The target is a bacterial purine catabolism regulatory protein, or possibly one domain of it.

Target sequence: MTACPLAGVAAAAAARAEVDRVFDSAQRHPGAIGQVTTVDEARTTVLLDEIVSQVAAQPRLVDPRVRALREQEPMLATTLQAFLDGFGDIGAIAQRLHVHPNTVRYRIRRVEKLLATSLDDPDDRLVLALALRATEV

The site is built from helices and their connecting loops. One stretch runs from Asp63 to Glu73, another from Lys113 to Thr117, and a third sets acidic Asp121 and Asp124 beside hydrophobic Val127 and Leu128. The binder is a 116-residue nanobody.

Starting sequence: QVQLQESGGGLVQAGGSLRLSCVASGRIGSDYQMVWFRQAPGKERKFVAAIQDGDTMYAESVKGRFTISRDNAKNTVHLQMNSLKPEDTAVYYCHSVRGMGKYEYWGKGTQVTVSS

Structure prediction before any mutation:
């Protein structure tokens, strides 16, 4: 198994990601480690889980428009999450969601309008990716 | 530096209507979204409605009853609130945002009270 490119899973909170500190924290979360077989897989899982948990625990850090998007436009939210997780691969997203690629392009353009954001902005992409994972339930 | 000022709040009976306005005192680019939030006492601030370039989004609790609109010439956003319910009682805040909060402005809020 090959991990996603570091940009896609390194929720830039990795600006402080030190492998030893992440593994020390993971000792308190054995379920996250028990199913992985490599240090890289364990490190990525633990880091992402900890960051998302901290974001989810502080509702003020999540733009409330993301919650509104999930409630009001769940197909847009699903498409946006797939877009961010898959580095914008329209064809792969369309195949996964069983829709035409033009439908994916339309949904992404609509999301950009609804959130007043360009998905080309790397900070906006990162913050949005965290917000979507934090509101997934 | 932009300042947002809300107006139009007040006391109204259930079933009534109010129209909120928010005027920006500075230049707000067309790439900024205008948003209404509300905060009931002891509760978190909650999304109500947003408008960007004619596209609108509404919280489920207000859909069909509230209408957001924007007058670009006057740098003003409005919230028409119809069929008001006691649950709509809150301080309503105007918010202007670009991106995911990197550039944002907040108004001071206007009180809306809906009596039974």
């Amino acid at each position: 198994m090959t991990a996603c490119p570091l940009a896609g899973v390194a929720a830039a909170a990795a600006a402080r990601a030190e492998v030893d500190r992440v593994f020390d924290s993971a000792q308190r979360h054995p379920g996250a480690i028990g199913q992985v077989t490599t240090v890289d897989e364990a490190r990525t899982t633990v880091l992402l889980d900890e960051i998302v948990s901290q974001v989810a625990a502080q509702p003020r850090l999540v733009d409330p428009r993301v919650r509104a998007l999930r409630e009001q436009e769940p197909m847009l939210a699903t498409t946006l999450q797939a877009f961010l997780d898959g580095f914008g691969d329209i064809g792969a997203i369309a195949q996964r969601l069983h829709v035409h690629p033009n439908t994916v392009r339309y949904r992404i353009r609509r999301v950009e309008k609804l959130l007043a954001t360009s998905l080309d902005d790397p900070d906006d992409r990162l913050v949005l990716a965290l917000a979507l994972r934090a509101t997934e339930v | 530096q932009v300042q947002l000022q809300e107006s139009g709040g007040g006391l109204v009976q259930a079933g009534g209507s109010l129209r909120l306005s928010c005027v920006a005192s500075g230049r707000i680019g067309s790439d900024y979204q205008m948003v209404w939030f509300r905060q009931a006492p002891g509760k978190e601030r909650k999304f109500v409605a947003a408008i960007q370039d004619g596209d609108t989004m509404y919280a489920e609790s207000v859909k069909g009853r509230f209408t957001i609109s924007r007058d670009n010439a006057k740098n003003t956003v409005h919230l028409q609130m119809n069929s008001l319910k006691p649950e709509d009682t809150a301080v309503y805040y105007c918010h202007s945002v670009r991106g995911m909060g990197k550039y944002e402005y907040w108004g001071k809020g206007t009180q809306v009270t809906v009596s039974s």

Numbering is sequential along each chain and follows no antibody scheme. All structures and outcomes here are computed, not measured. Each trial modifies the reference, the best design so far, and is compared with it.

## Trial 1: positions 52 and 100

Now, when it comes to Gln52→His in CDR2 with Met100→Ile in CDR3, predicted binding gets better. Gln52 only rests against the target's Ala116, whereas histidine also reaches Lys113 and hydrogen-bonds to its backbone. Isoleucine keeps methionine's contacts with the target's Asp63, Asp124, Val127 and Leu128 and adds Thr117. Either replacement could be responsible, and both enter the reference.

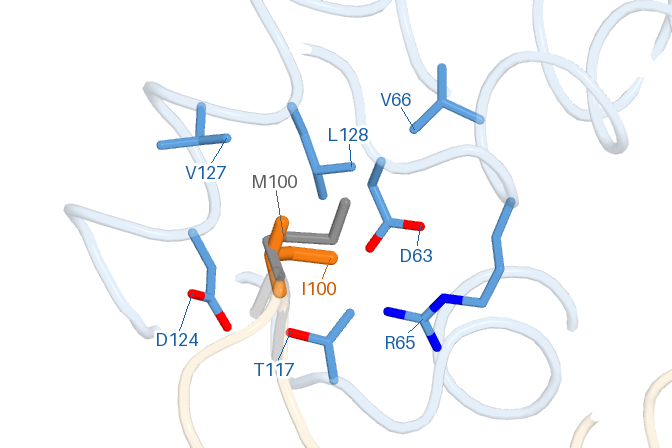
Met100→Ile among the target's Asp63, Thr117, Asp124, Val127 and Leu128, with the old side chain gray, the new one orange and target residues blue. The close-ups each come from a single predicted structure, whose polar contacts are dashed; a bond that most other predictions lack is treated as absent in the text.

## Trial 2: positions 53 and 97

The way I see it, Asp53→Tyr with Val97→Trp is a large predicted loss for binding. In the reference, CDR2's Asp53 lies against the target's Lys113 and CDR3's Val97 against its Arg65. The variant cannot be placed reliably, so its contacts are unknown. Two bulky rings may crowd the interface, but their effects cannot be separated.

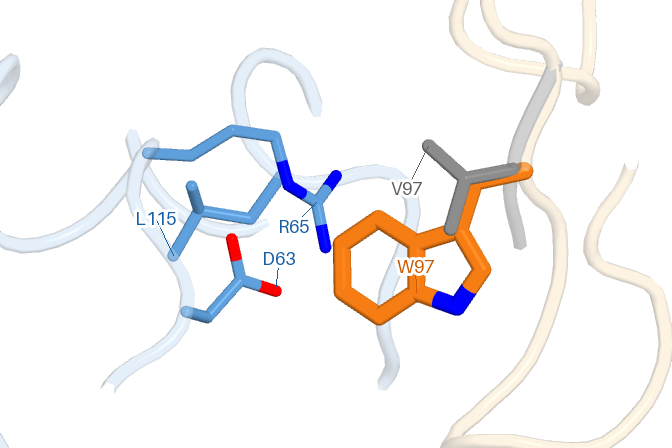
Val97→Trp laid onto the earlier design's pose, near the target's Asp63, Arg65 and Leu115.

## Trial 3: position 98

The Arg98→Leu variant shows poorer predicted binding. This CDR3 arginine only grazes the target's Ala116, yet with leucine the model finds no dependable binding arrangement. So faint a contact does not explain the loss.

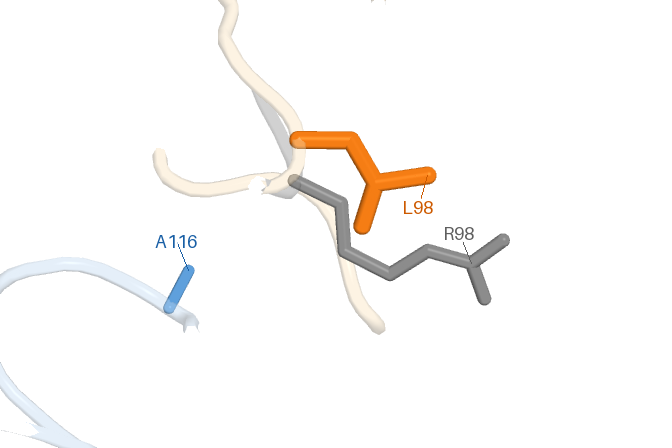
Arg98→Leu beside the target's Ala116.

## Trial 4: position 33

With Gln33→Leu in CDR1, predicted binding gets worse. Glutamine hydrogen-bonds to the target's Arg65 and to the backbone of Leu114, linking two stretches of the site. Leucine is similar in size but can form neither bond, which probably accounts for the loss, though the variant's placement is uncertain.

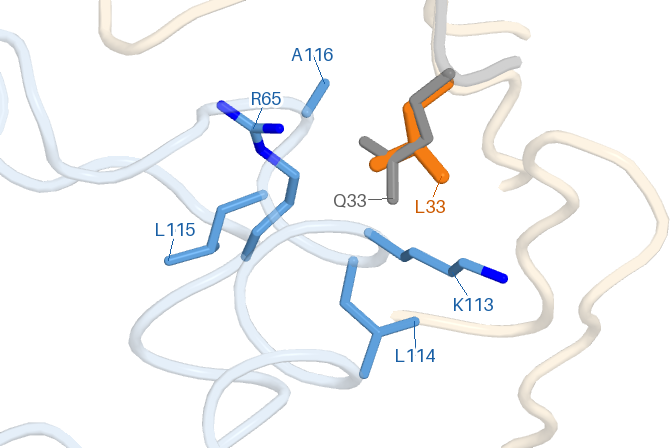
Gln33→Leu near the target's Arg65, Leu114 and Ala116.

## Trial 5: positions 59 and 97

I read Ala59→Gly with Val97→Asp as a large loss for predicted binding. CDR2's Ala59 just brushes the target's Gln72, while Val97 sits against Arg65. Aspartate might seem a natural partner for arginine, but no trustworthy complex emerges. Burying a charge may be costly, or glycine may loosen the backbone.

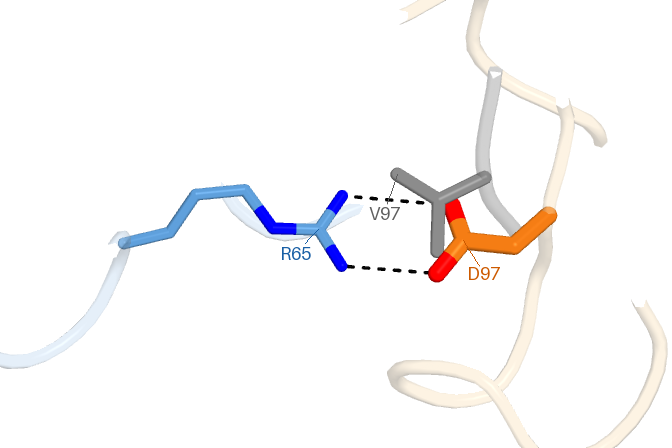
Val97→Asp beside the target's Arg65.

## Trial 6: positions 55 and 99

The variant with Asp55→Glu and Gly99→Gln shows much poorer predicted binding. CDR2's Asp55 forms a salt bridge with the target's Arg110 and touches Leu114. CDR3's Gly99 uses its backbone to hydrogen-bond with the target's Arg65 and Ala116. The variant's geometry is unresolved. Such a close backbone approach may leave no room for a side chain, although the longer acid could also be at fault.

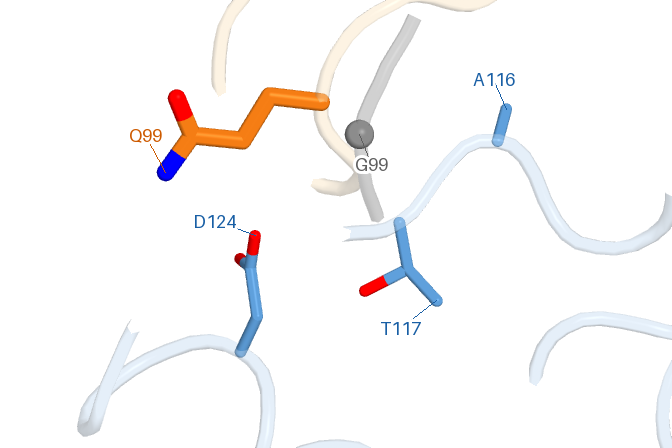
Gly99→Gln near the target's Ala116, Thr117 and Asp124.

## Trial 7: position 58

When it comes to Tyr58→Glu in CDR2, predicted binding stays about where it was. Both side chains make only glancing contact with the target's Gln72. Exchanging a ring for a charge probably matters little this far out on the rim.

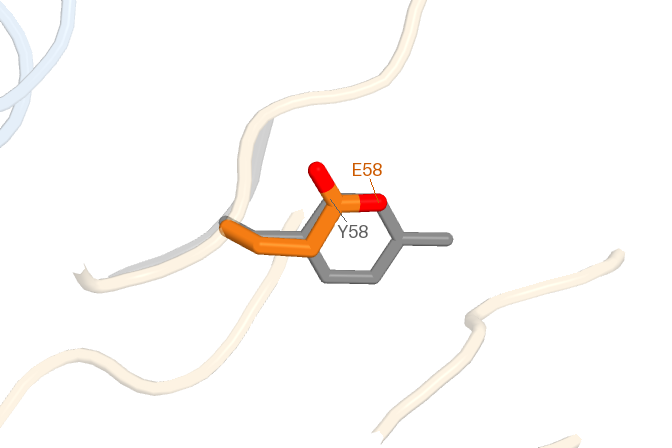
Tyr58→Glu, with no target residue close enough to be drawn.

## Trial 8: position 58

As I see it, Tyr58→Trp is a non-event for predicted binding. Tryptophan settles against the target's Gln72, which tyrosine hardly reaches, and its backbone hydrogen-bonds to that residue. Extra contacts at an exposed edge need not pay, and the reference keeps Tyr58.

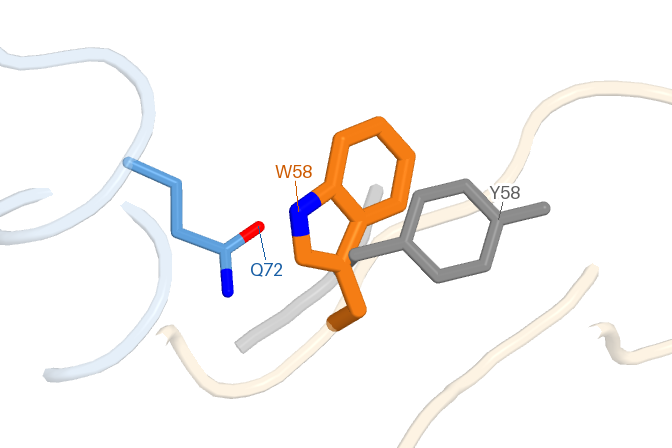
Tyr58→Trp beside the target's Gln72.

## Trial 9: position 100

The Ile100→Leu variant shows far poorer predicted binding. Isoleucine nestles among the target's Asp63, Thr117, Asp124, Val127 and Leu128, while the leucine variant has no credible placement. The two are isomers, so shape is the likely issue. Leucine branches farther from the backbone and may fit badly where isoleucine or flexible, unbranched methionine can lodge.

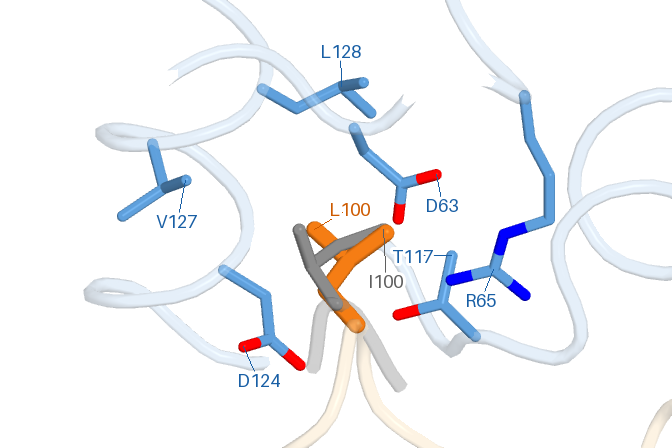
Ile100→Leu among the target's Asp63, Thr117, Asp124, Val127 and Leu128.

## Trial 10: position 95

Now for His95→Tyr, at the base of CDR3: predicted binding gets better. Histidine has no lasting contact with the target, but tyrosine reaches its Pro64 and Arg65. Aromatic rings pack well against proline, and the longer side chain plausibly closes a gap. The gain comes even though the binder's Met57 loses touch with Ala68 and Leu69. Tyr95 joins the reference.

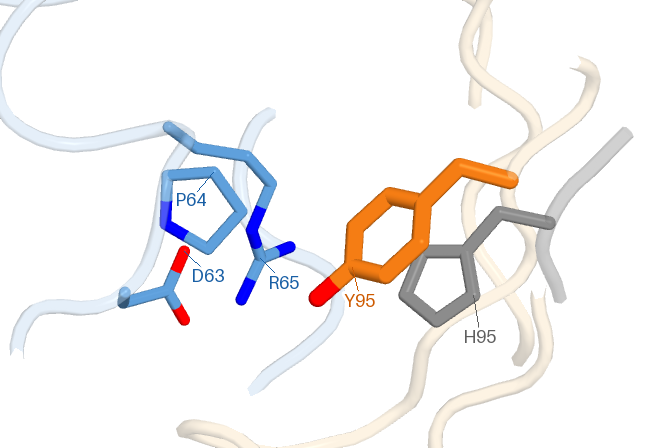
His95→Tyr near the target's Asp63, Pro64 and Arg65.

## Trial 11: positions 97 and 99

To my eye, Val97→Tyr with Gly99→Thr is a large predicted loss for binding. Both CDR3 positions meet the target's Arg65 in the reference, valine by packing and glycine through its backbone, which also bonds to Ala116. The model cannot settle on a complex, and either added bulk could be the cause.

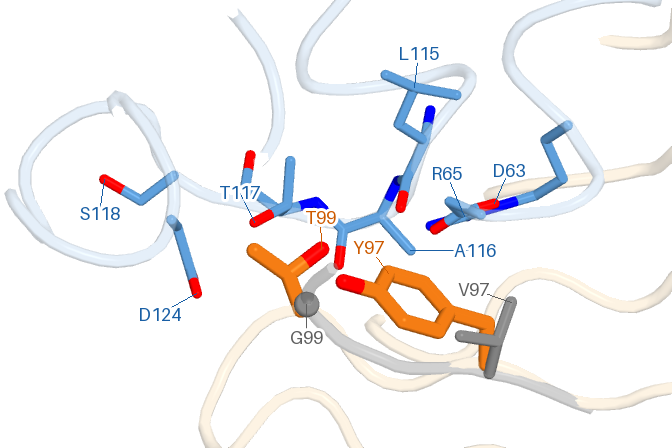
Gly99→Thr and Val97→Tyr laid onto the earlier design's pose, near the target's Arg65, Ala116, Thr117 and Asp124.

## Trial 12: position 97

The variant with Val97→Tyr alone shows much poorer predicted binding. Valine's contact with the target's Arg65 gives way to an undetermined arrangement. Tyrosine is therefore enough to cause a large loss, leaving threonine's part in the previous trial unknown. Together with the tryptophan and aspartate variants, this suggests a tight space suited to a small, nonpolar side chain.

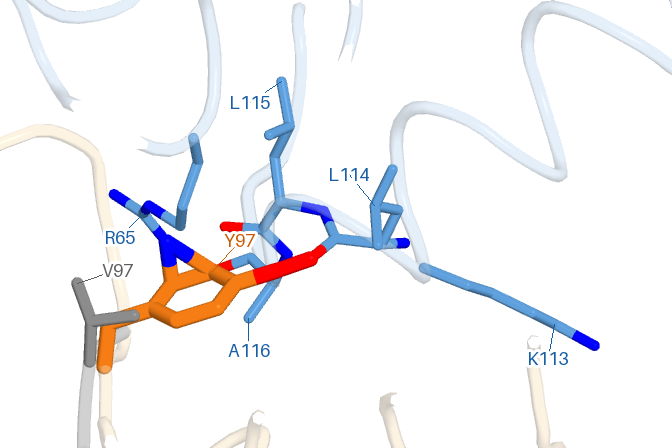
Val97→Tyr near the target's Arg65, Leu114, Leu115 and Ala116.

## Trial 13: positions 52 and 100

When it comes to His52→Arg with Ile100→Met, predicted binding gets worse. Arginine keeps the contact with the target's Ala116 but loses histidine's packing and hydrogen bond at Lys113, whose positive charge may repel it. Methionine gains the target's Asp63 but gives up Thr117 and Val127. Either change could contribute.

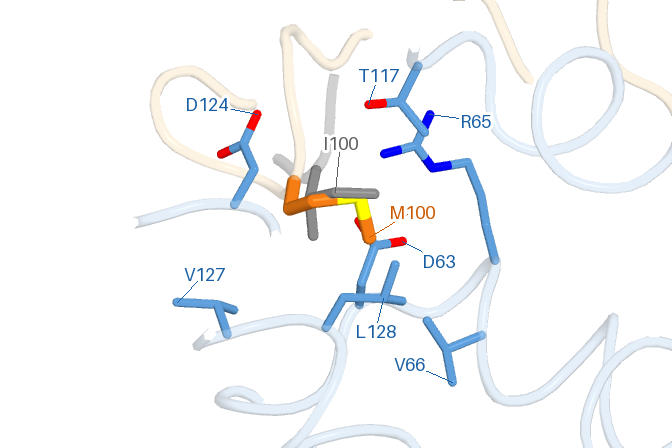
Ile100→Met among the target's Asp63, Thr117, Asp124, Val127 and Leu128.

## Trial 14: position 57

The way I see it, Met57→Trp in CDR2 is a large gain for predicted binding. Methionine touches the target's Gln72 and Leu114, whereas tryptophan spans Ala68, Leu69 and Leu114. Its broad ring probably covers this hydrophobic patch between helices more completely. Elsewhere, the binder's Lys46 and Asp55 gain salt bridges to Glu71 and Lys113 respectively, while His52 loses its hydrogen bond. Trp57 is carried forward.

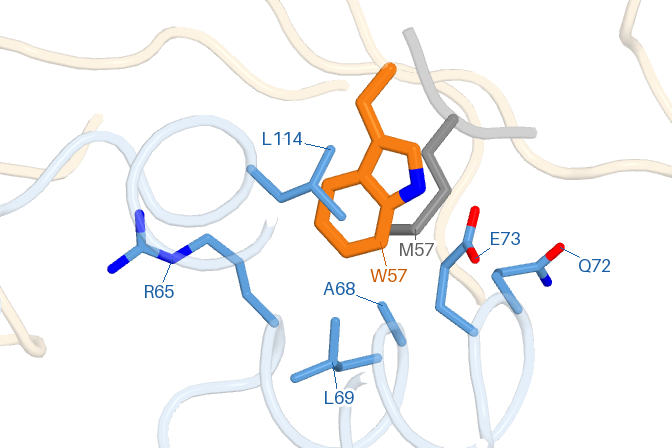
Met57→Trp near the target's Ala68, Leu69, Gln72 and Leu114.

## Trial 15: position 57

The Trp57→Tyr variant shows poorer predicted binding. Tyrosine holds on to the target's Leu114 and picks up Lys113, but leaves Ala68 and Leu69. Being aromatic is apparently not enough, as the smaller, hydroxyl-tipped ring does not bridge the patch.

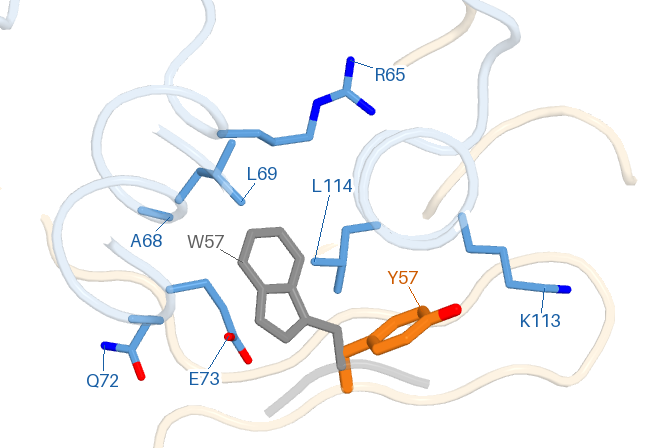
Trp57→Tyr near the target's Ala68, Leu69, Lys113 and Leu114.

## Trial 16: position 59

With Ala59→Arg, predicted binding stays roughly where it was. Alanine scarcely meets the target's Gln72, while arginine lies against it and forms a salt bridge with Glu71. An exposed ion pair often barely repays the cost of shedding water and fixing a flexible side chain, which may apply here. Ala59 stays.

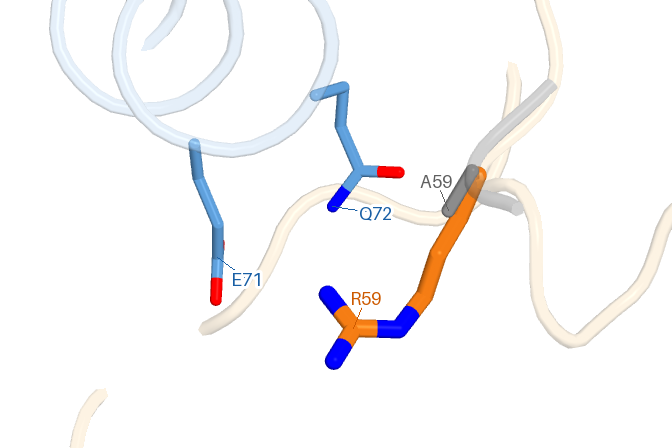
Ala59→Arg beside the target's Glu71 and Gln72.

## Trial 17: positions 57 and 100

I read Trp57→Met with Ile100→Met as a large loss for predicted binding. Met57 retains the target's Ala68 and Leu69 but trades Leu114 for polar Gln72 and Glu73. Met100 keeps isoleucine's contacts and adds Asp63. Trial 14 suggests that removing tryptophan explains much of the loss, though the share of position 100 is unknown.

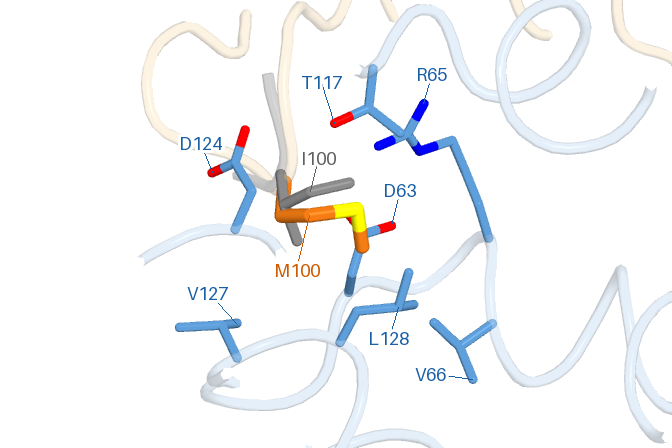
Ile100→Met near the target's Asp63, Thr117, Asp124 and Leu128.

## What this target wants

The best design is that of trial 14, carrying Gln52→His, Met57→Trp, His95→Tyr and Met100→Ile. Its modelled interface is confident, and its predicted binding is far better than the starting design's.

Final sequence: QVQLQESGGGLVQAGGSLRLSCVASGRIGSDYQMVWFRQAPGKERKFVAAIHDGDTWYAESVKGRFTISRDNAKNTVHLQMNSLKPEDTAVYYCYSVRGIGKYEYWGKGTQVTVSS

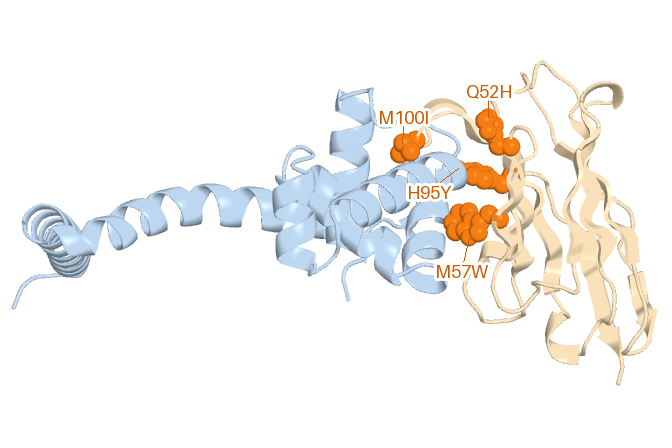
The final complex, with the target pale blue, the binder pale orange and the side chains that differ from the start as orange spheres.

The predictions favor well-fitted nonpolar surfaces: tryptophan at binder position 57 across the target's Ala68, Leu69 and Leu114, tyrosine at 95 against Pro64, and isoleucine at 100 among Thr117, Asp124 and Leu128. Around the target's Arg65, they favor hydrogen-bonding Gln33, compact Val97 and, less certainly, Gly99. His52 rests on the target's Ala116, though its benefit is never isolated. The binder's Lys46, Asp55 and Lys102 complement the charges of Glu71, Lys113 and the Asp121/Asp124 pair.

The predictions argue against leucine at 33, 98 or 100, smaller side chains at 57, and bulk, or possibly charge, at 97. Added contacts from positions 58 and 59 to the target's Glu71 and Gln72 bring no clear predicted benefit.